# Designing a minibinder for a tellurite resistance protein B-like target

The target is a putative tellurite resistance protein B-like protein from Chitinivorax.

Target sequence: MTPLPQNSPEAMARILAMLMMADGNMDDRELELLEKLKLYDIIGLSRKQFIEVLHQYCDELEASAEQDGTIHLVDRARIDELLDTIDEPKKRLLLCAMVLDLSKADADFSEVEMAIFTHMLDHWHLTLEDLETAFAGE

Starting binder sequence: LSKKKKEKAKKAKQEVYDSFMDFGKKKAKENKEKLKKDPNAKVFDPADVDFEEVKKELKKELKKAGVSDEEFELFFKILKTFFLSIFADIN

Modelled complex:
Amino acid sequence: MTPLPQNSPEAMARILAMLMMADGNMDDRELELLEKLKLYDIIGLSRKQFIEVLHQYCDELEASAEQDGTIHLVDRARIDELLDTIDEPKKRLLLCAMVLDLSKADADFSEVEMAIFTHMLDHWHLTLEDLETAFAGE
Amino acid sequence: LSKKKKEKAKKAKQEVYDSFMDFGKKKAKENKEKLKKDPNAKVFDPADVDFEEVKKELKKELKKAGVSDEEFELFFKILKTFFLSIFADIN
């Protein structure tokens, strides 16, 4: 994947974009949900900047497509590469809390998206209890 | 007024998305069945799709429904990505 600054808003947005695209469904409702939950503000990106991250992510998937031109939306090595661009503990907690909020607010949050979320927690050595404790007074 | 225009554009995008994805899923299912019978069967190859020509035709259609150029570019990028992902398990 194209390098982004470590712990940058764009690096966080790219992880979110990967998650949202993972089950092969994405539409305007998901972009609207990000705005409703104030996730653009929390990341520190505009909606337009997030859409630019989406464009770039799709371009990179196409560039890394299999020899037959097919695209794997879910790839463990790619996921781990993206997750490693966030190494600040507070930003890891924040991103996981954002995904948890999405999972609660999105009736169509899939088993694939939940599996990736569980992997994010495991990869970063976090639990749901860690999120609950960190954000309990919010 | 403006709400009606946005609903028309959203509906048009959804209809195009559903039609294109249904075509892809049908072809992927046919590929799977052909390869089960004969591993050397000729199957539909998504790499043979002329996406630039498809893009031009879809842009004309969706522009009539009120989809802006910027909105169309994101829509098409995602559509192509998801279409190609259908065939990942088959090929």

All structures and binding changes here are computed predictions, not measurements.

## T81V+L84K

What T81V+L84K produces is tighter predicted binding. Both positions lie in binder helix 3. V81 keeps threonine's contacts with target M21 and I71 and adds C58 and E62. K84 still lies against I71 but gains a backbone hydrogen bond to it and a salt bridge with E62. Either mutation could help, and this variant becomes the baseline.

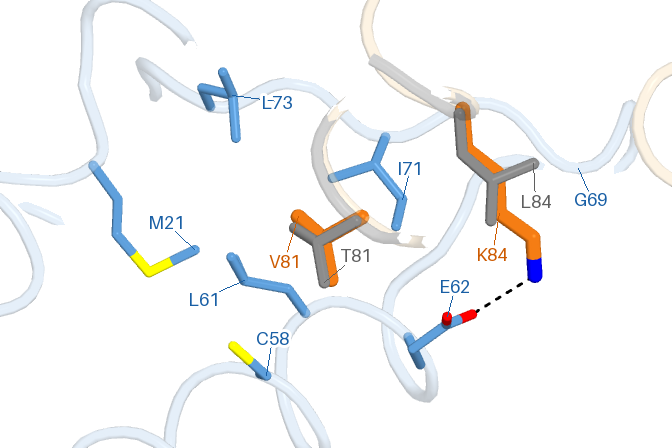
T81V+L84K near target M21, C58, E62 and I71, with old side chains gray, new ones orange and target residues blue. Here and below, any dashes link polar atoms that lie close in one sampled model; the text goes by what most predictions agree on, which may be fewer bonds.

## K13R+I78K

Judged against the baseline, the K13R+I78K variant's predicted hold is neither firmer nor looser. In helix 1, arginine preserves lysine's salt bridge with target D28. In helix 3, K78 touches target M26 as well as M21, plausibly through its hydrocarbon stem, while binder L74 loses target I51. The baseline stays.

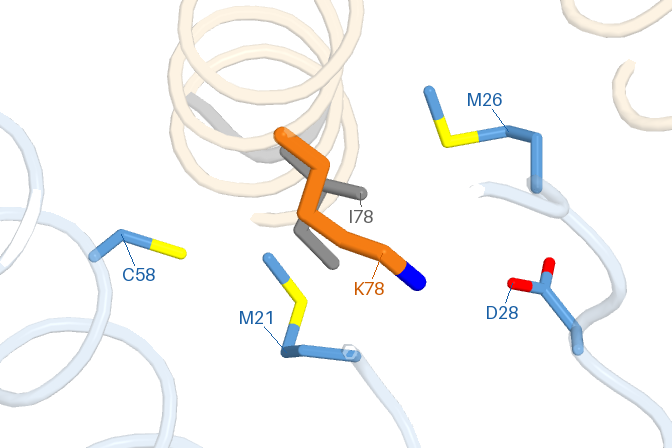
I78K with target M21, M26, D28 and C58.

## K77S+I78Y

Following K77S+I78Y, the modelled complex is much less stable. Binder K77 supplies a hydrogen bond to target H55 and a salt bridge with D59, and the short serine retains only a C58 contact. Y78 extends beyond target M21 to M26, L54 and C58. The lost polar bonds, the bulky ring or both may be responsible.

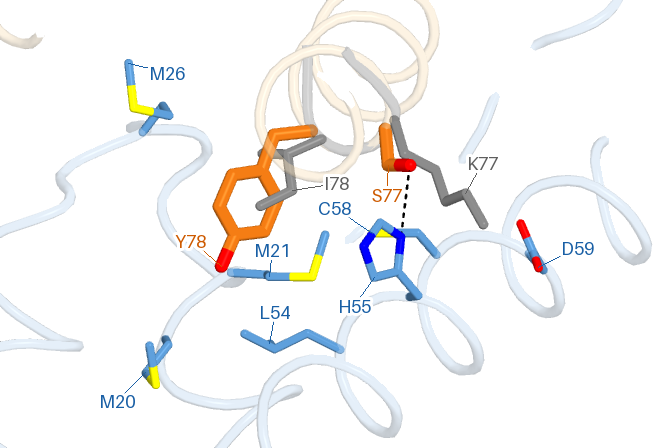
K77S+I78Y with target M21, M26, L54, H55, C58 and D59.

## L74G+I78F+A88N

L74G+I78F+A88N produces far weaker predicted binding. Binder L74 covers target I51, L54 and H55, whereas glycine only grazes H55 and tends to destabilize helices. F78 reaches the same residues as tyrosine did, and N88 keeps alanine's contact with target H72. Both variants with a ring at 78 fare badly, but each also strips a nearby side chain.

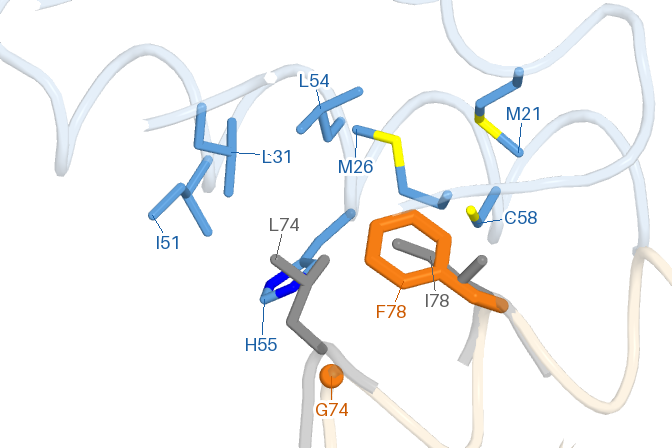
L74G+I78F with target M21, M26, I51, L54, H55 and C58.

## K13R+D45K+E53K

Against the baseline, the K13R+D45K+E53K variant's predicted hold is firmer. R13 keeps the salt bridge with target D28, and K53 in helix 2 makes no lasting contact. In the binder's loop, D45 only brushes target D68, but K45 settles against it. Binder P46 now meets target G69, and binder A47 forms a backbone hydrogen bond with D68.

Swapping acids for lysines may help the loop approach this acidic target, although no mutation is tested alone. All three are carried into the new baseline.

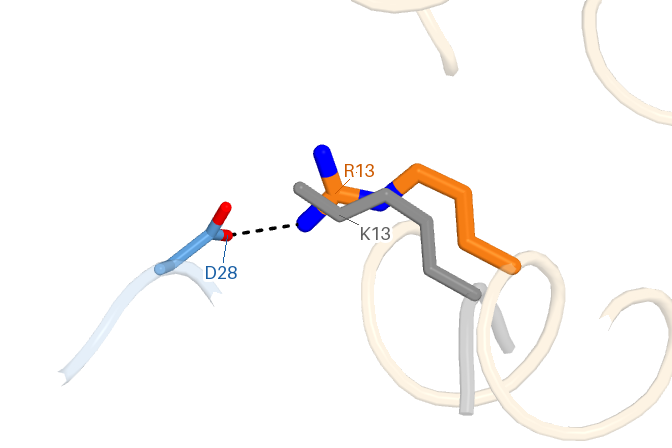
K13R with target D28.

## K10D+K80R

Following K10D+K80R, the modelled complex is about equally stable. R80 reproduces lysine's salt bridge with target E62. Binder position 10 trades one like-charge neighbor, target R29, for another, D28, so repulsion probably persists. Neither mutation is kept.

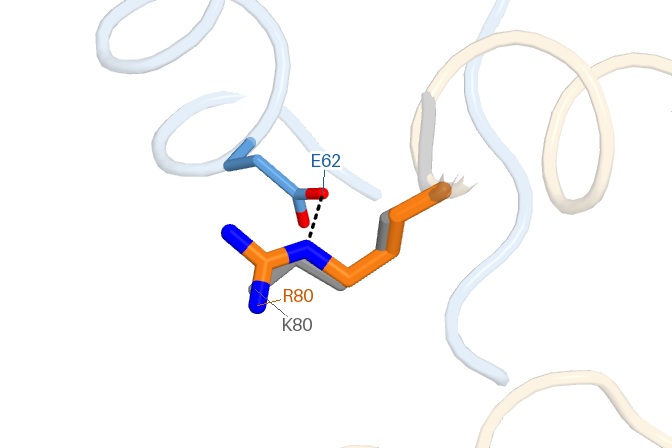
K80R with target E62.

## K6E+A47T

K6E+A47T leaves predicted binding essentially unaltered. Binder position 6 has no lasting target contact either way. T47 retains the backbone bond with target D68 and adds another hydrogen bond to that residue's backbone, while binder N91 loses its own bond to D68. The baseline stands.

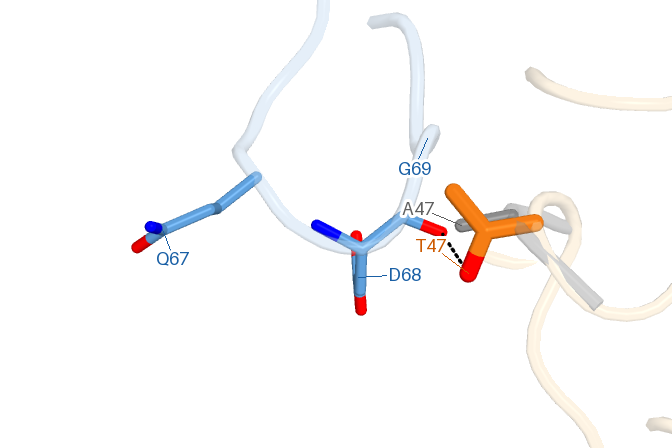
A47T with target Q67, D68 and G69.

## A47T+I78K

The A47T+I78K variant's predicted hold is on a par with the baseline's. T47 again adds its hydrogen bond, and K78 rests on target M21 and M26, which isoleucine only skims in this baseline. Binder L74 loses target I51 and binder N91 loses its D68 bond, so gains and losses may cancel.

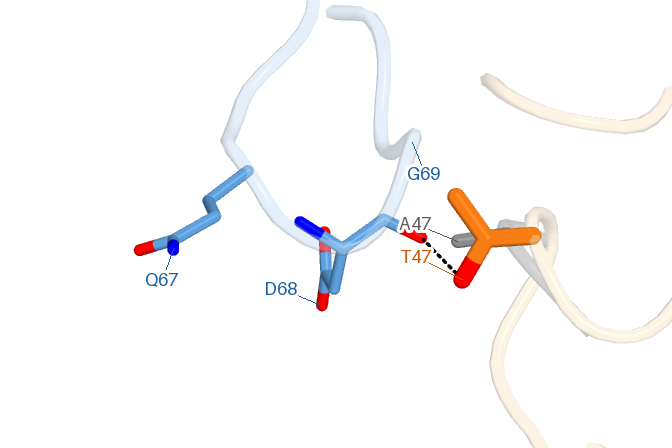
A47T beside target residues Q67 to G69.

## A47T+E52D

Following A47T+E52D, the complex is predicted to be about as stable as before. Binder position 52, in helix 2, has no persistent contact with either acid. T47 makes its extra bond to target D68, this time with no contact lost elsewhere. An added hydrogen bond need not pay, perhaps because it replaces one to water.

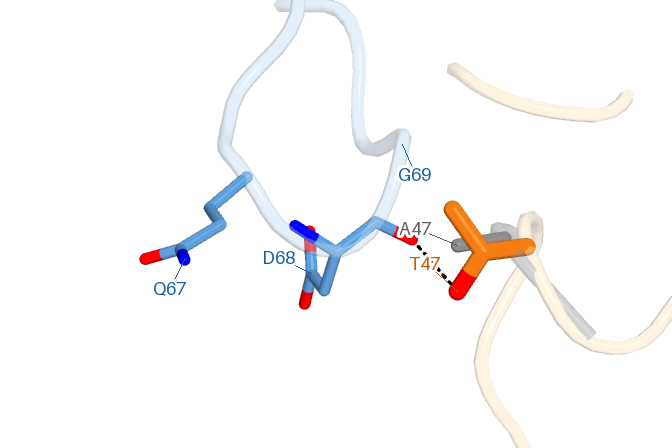
A47T and the target loop around D68.

## K29A+I78K

What K29A+I78K produces is practically unchanged predicted binding. Binder position 29 in helix 1 does not engage the target. K78 again meets target M21 and M26, and binder L74 again loses target I51. Lysine at 78 appears tolerated without being useful, and isoleucine stays.

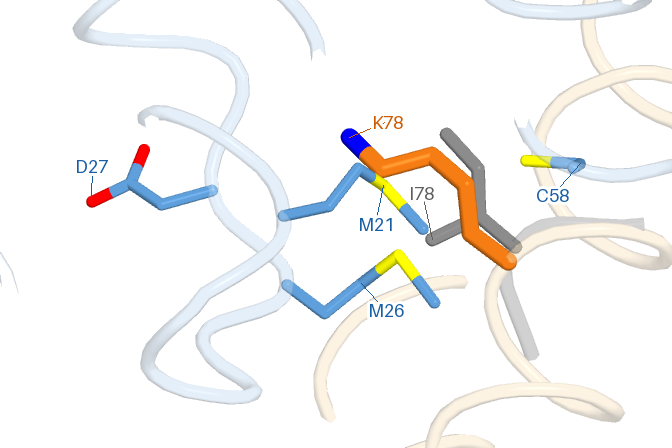
I78K with target M21, M26, D27 and C58.

## K45H+E73A+K84N

Relative to the baseline, the K45H+E73A+K84N variant's predicted hold is much the same. H45 still leans on target D68, and binder position 73 still only brushes H55. N84 gives up the salt bridge with target E62, but keeps the backbone bond to I71 and hydrogen-bonds to the G69 backbone. Neither lysine therefore seems essential, though the baseline retains both.

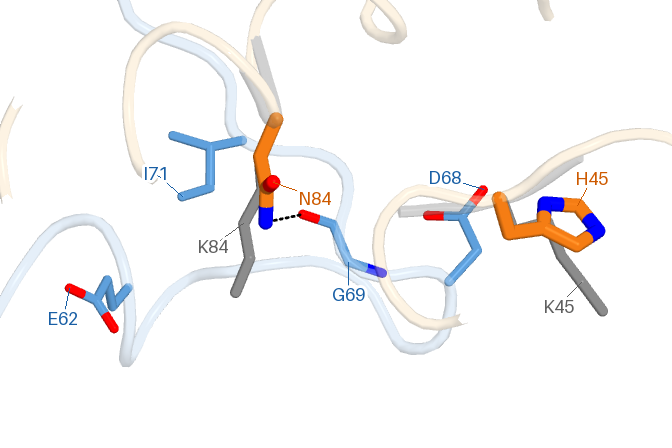
K45H+K84N with target E62, D68, G69 and I71.

## K10N+V81L+F87L

Following K10N+V81L+F87L, the modelled complex is less stable. N10 removes a like-charge pairing with target R29, and binder position 87 stays marginal to target T70. L81 adds target L61 to valine's contacts, but binder A47 lets go of D68 and binder L74 of I51. The larger side chain at 81 may push its surroundings out of register.

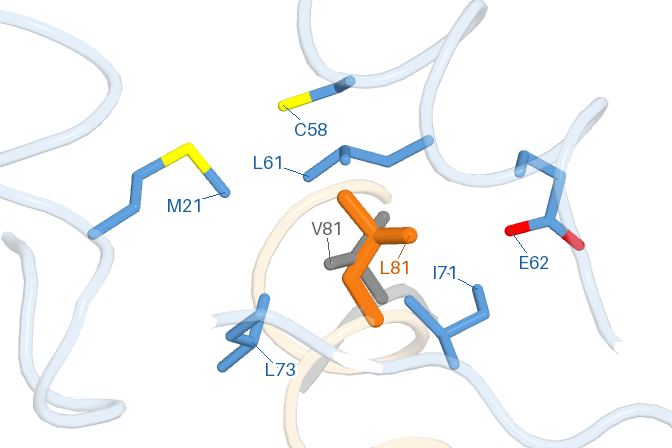
V81L with target M21, C58, L61, E62, I71 and L73.

## P46E+F82L+F87V

P46E+F82L+F87V produces much weaker predicted binding. E46 loses proline's contact with target G69, and binder K45 and A47 both leave D68. L82 keeps target G24, N25 and L73 but misses the methionines M21 and M26, while V87 loses a faint T70 contact. Replacing a rigid proline with an acid near D68 could dislodge the loop, though the other mutations may contribute.

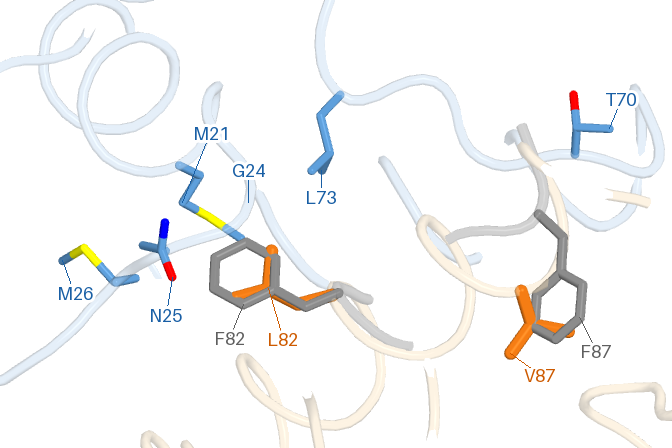
F82L+F87V with target M21, G24, N25, M26, T70 and L73.

## K84F+A88G

Compared with the baseline, the K84F+A88G variant's predicted hold is looser. F84 touches target A65 and I71 but lacks the E62 salt bridge and the I71 backbone bond. G88 has only glancing contacts where alanine sits against target H72. The binder's loop also loses contacts with D68 and G69. Since N84 does without the salt bridge, these other losses are likelier causes.

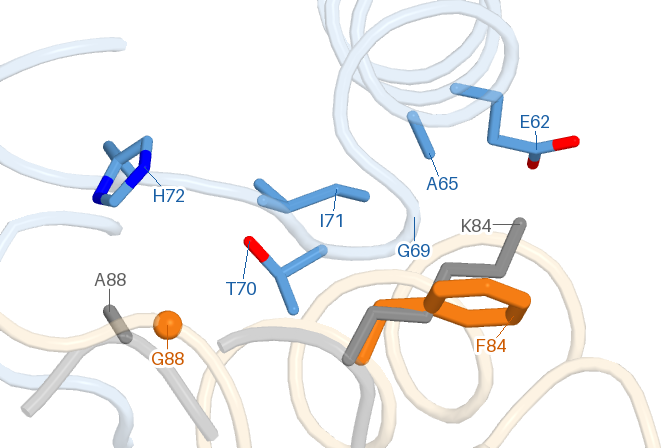
K84F+A88G with target E62, A65, G69, T70, I71 and H72.

## L74H+F82L

Following L74H+F82L, the modelled complex is about equally stable. H74 gives up target I51 and L54 but hydrogen-bonds to H55, while binder I78 picks up L54. L82 keeps target G24, N25 and M26. Binder Y17 and K77 lose their hydrogen bonds without net cost. Leucine at 82 can thus be tolerated, which points toward P46E as the main liability in P46E+F82L+F87V. The baseline is unchanged.

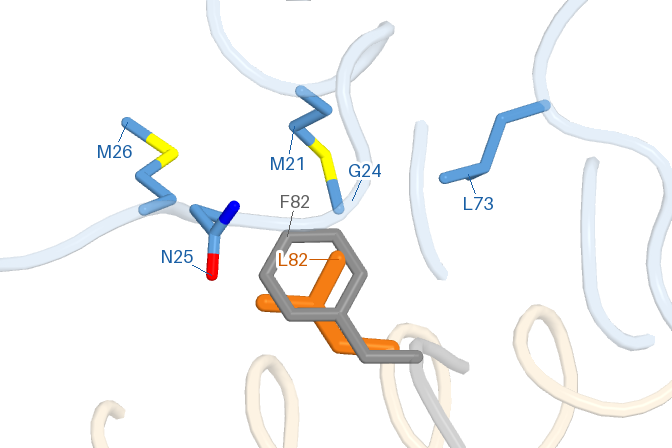
F82L with target M21, G24, N25, M26 and L73.

## K10E+F82E

What K10E+F82E produces is weaker predicted binding. Binder F82 spans target M21, G24, N25, M26 and L73, but glutamate retains only G24. A carboxylate is probably a poor match for this largely nonpolar patch. Binder E10 and E71 also lie near the like-charged target D28, which may add to the cost.

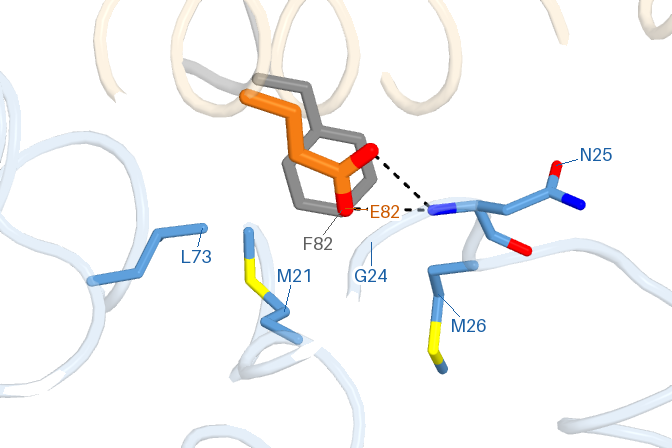
F82E with target M21, G24, N25, M26 and L73.

## Y17Q+K80Y

Judged against the baseline, the Y17Q+K80Y variant is predicted to hold the target more loosely. In helix 1, Q17 loses tyrosine's hydrogen bond to the target G24 backbone and only grazes M26. Y80 replaces the salt bridge to target E62 with a hydrogen bond, and binder V81 and K84 lose close contact with E62. Because L74H+F82L tolerates losing the G24 bond, the disruption around E62 may matter more.

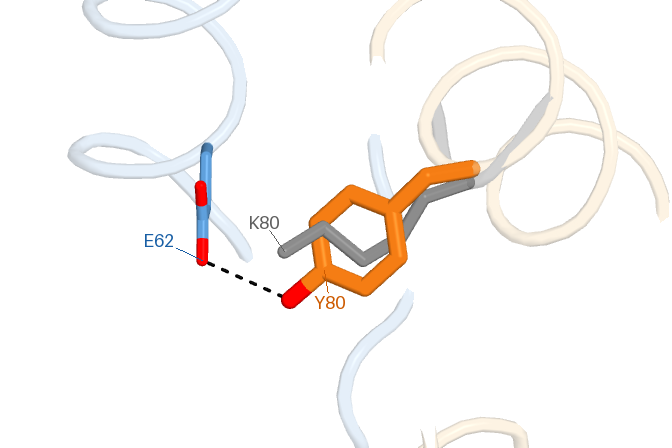
K80Y with target E62.

## P46K+L74M

Following P46K+L74M, the modelled complex is far less stable. M74 preserves leucine's contacts with target I51, L54 and H55. K46 keeps target G69 and adds a hydrogen bond to T70, yet binder K45 and A47 both leave D68. The loop thus loses D68 with either charge at 46, suggesting that proline's shape is what counts.

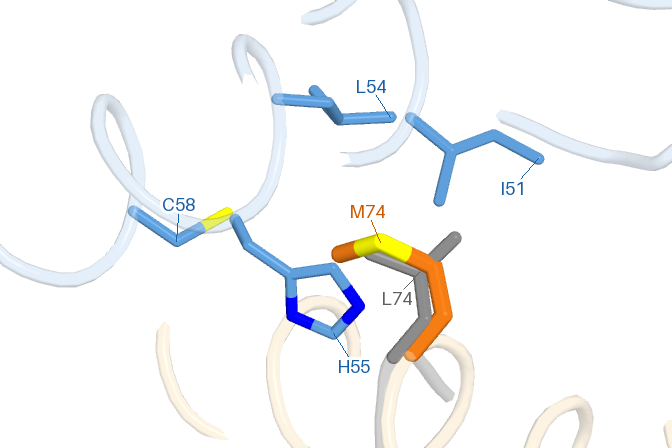
L74M with target I51, L54, H55 and C58.

## The final design

The best design overall carries K13R+D45K+E53K+T81V+L84K and is predicted to bind far better than the start, with a confidently modelled interface.

Final binder sequence: LSKKKKEKAKKARQEVYDSFMDFGKKKAKENKEKLKKDPNAKVFKPADVDFEKVKKELKKELKKAGVSDEEFELFFKILKVFFKSIFADIN

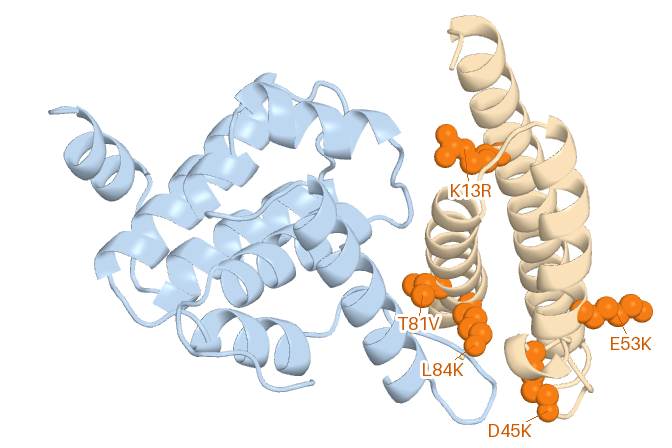
The final complex, with the target pale blue, the binder pale orange and side chains that differ from the start as orange spheres.

## What the predictions favor for this target

Every variant combines mutations, so these preferences are inferences. Binder helix 3 carries most of the interface. The predictions favor compact valine at 81, against target C58, E62 and I71, and a sizable nonpolar residue at 82, over target G24 to M26. Position 74 accepts leucine or histidine beside target H55, and position 78 accepts isoleucine or lysine.

Positive side chains suit the target's acids: lysine at binder 77 for D59, and lysine or arginine at 80 for E62 and at 13 for D28. At 84, lysine and asparagine both preserve the backbone bond to target I71.

In the binder's loop, the predictions favor lysine or histidine at 45, proline at 46, and alanine or threonine at 47. Every variant that loses the backbone bond from 47 to target D68 is predicted to bind more weakly.

The predictions argue against replacing binder P46, putting an acid at 82 or enlarging V81. Aromatic rings at 78, 80 or 84, glycine at 74 or 88, and serine at 77 also appear only in variants with weaker predicted binding.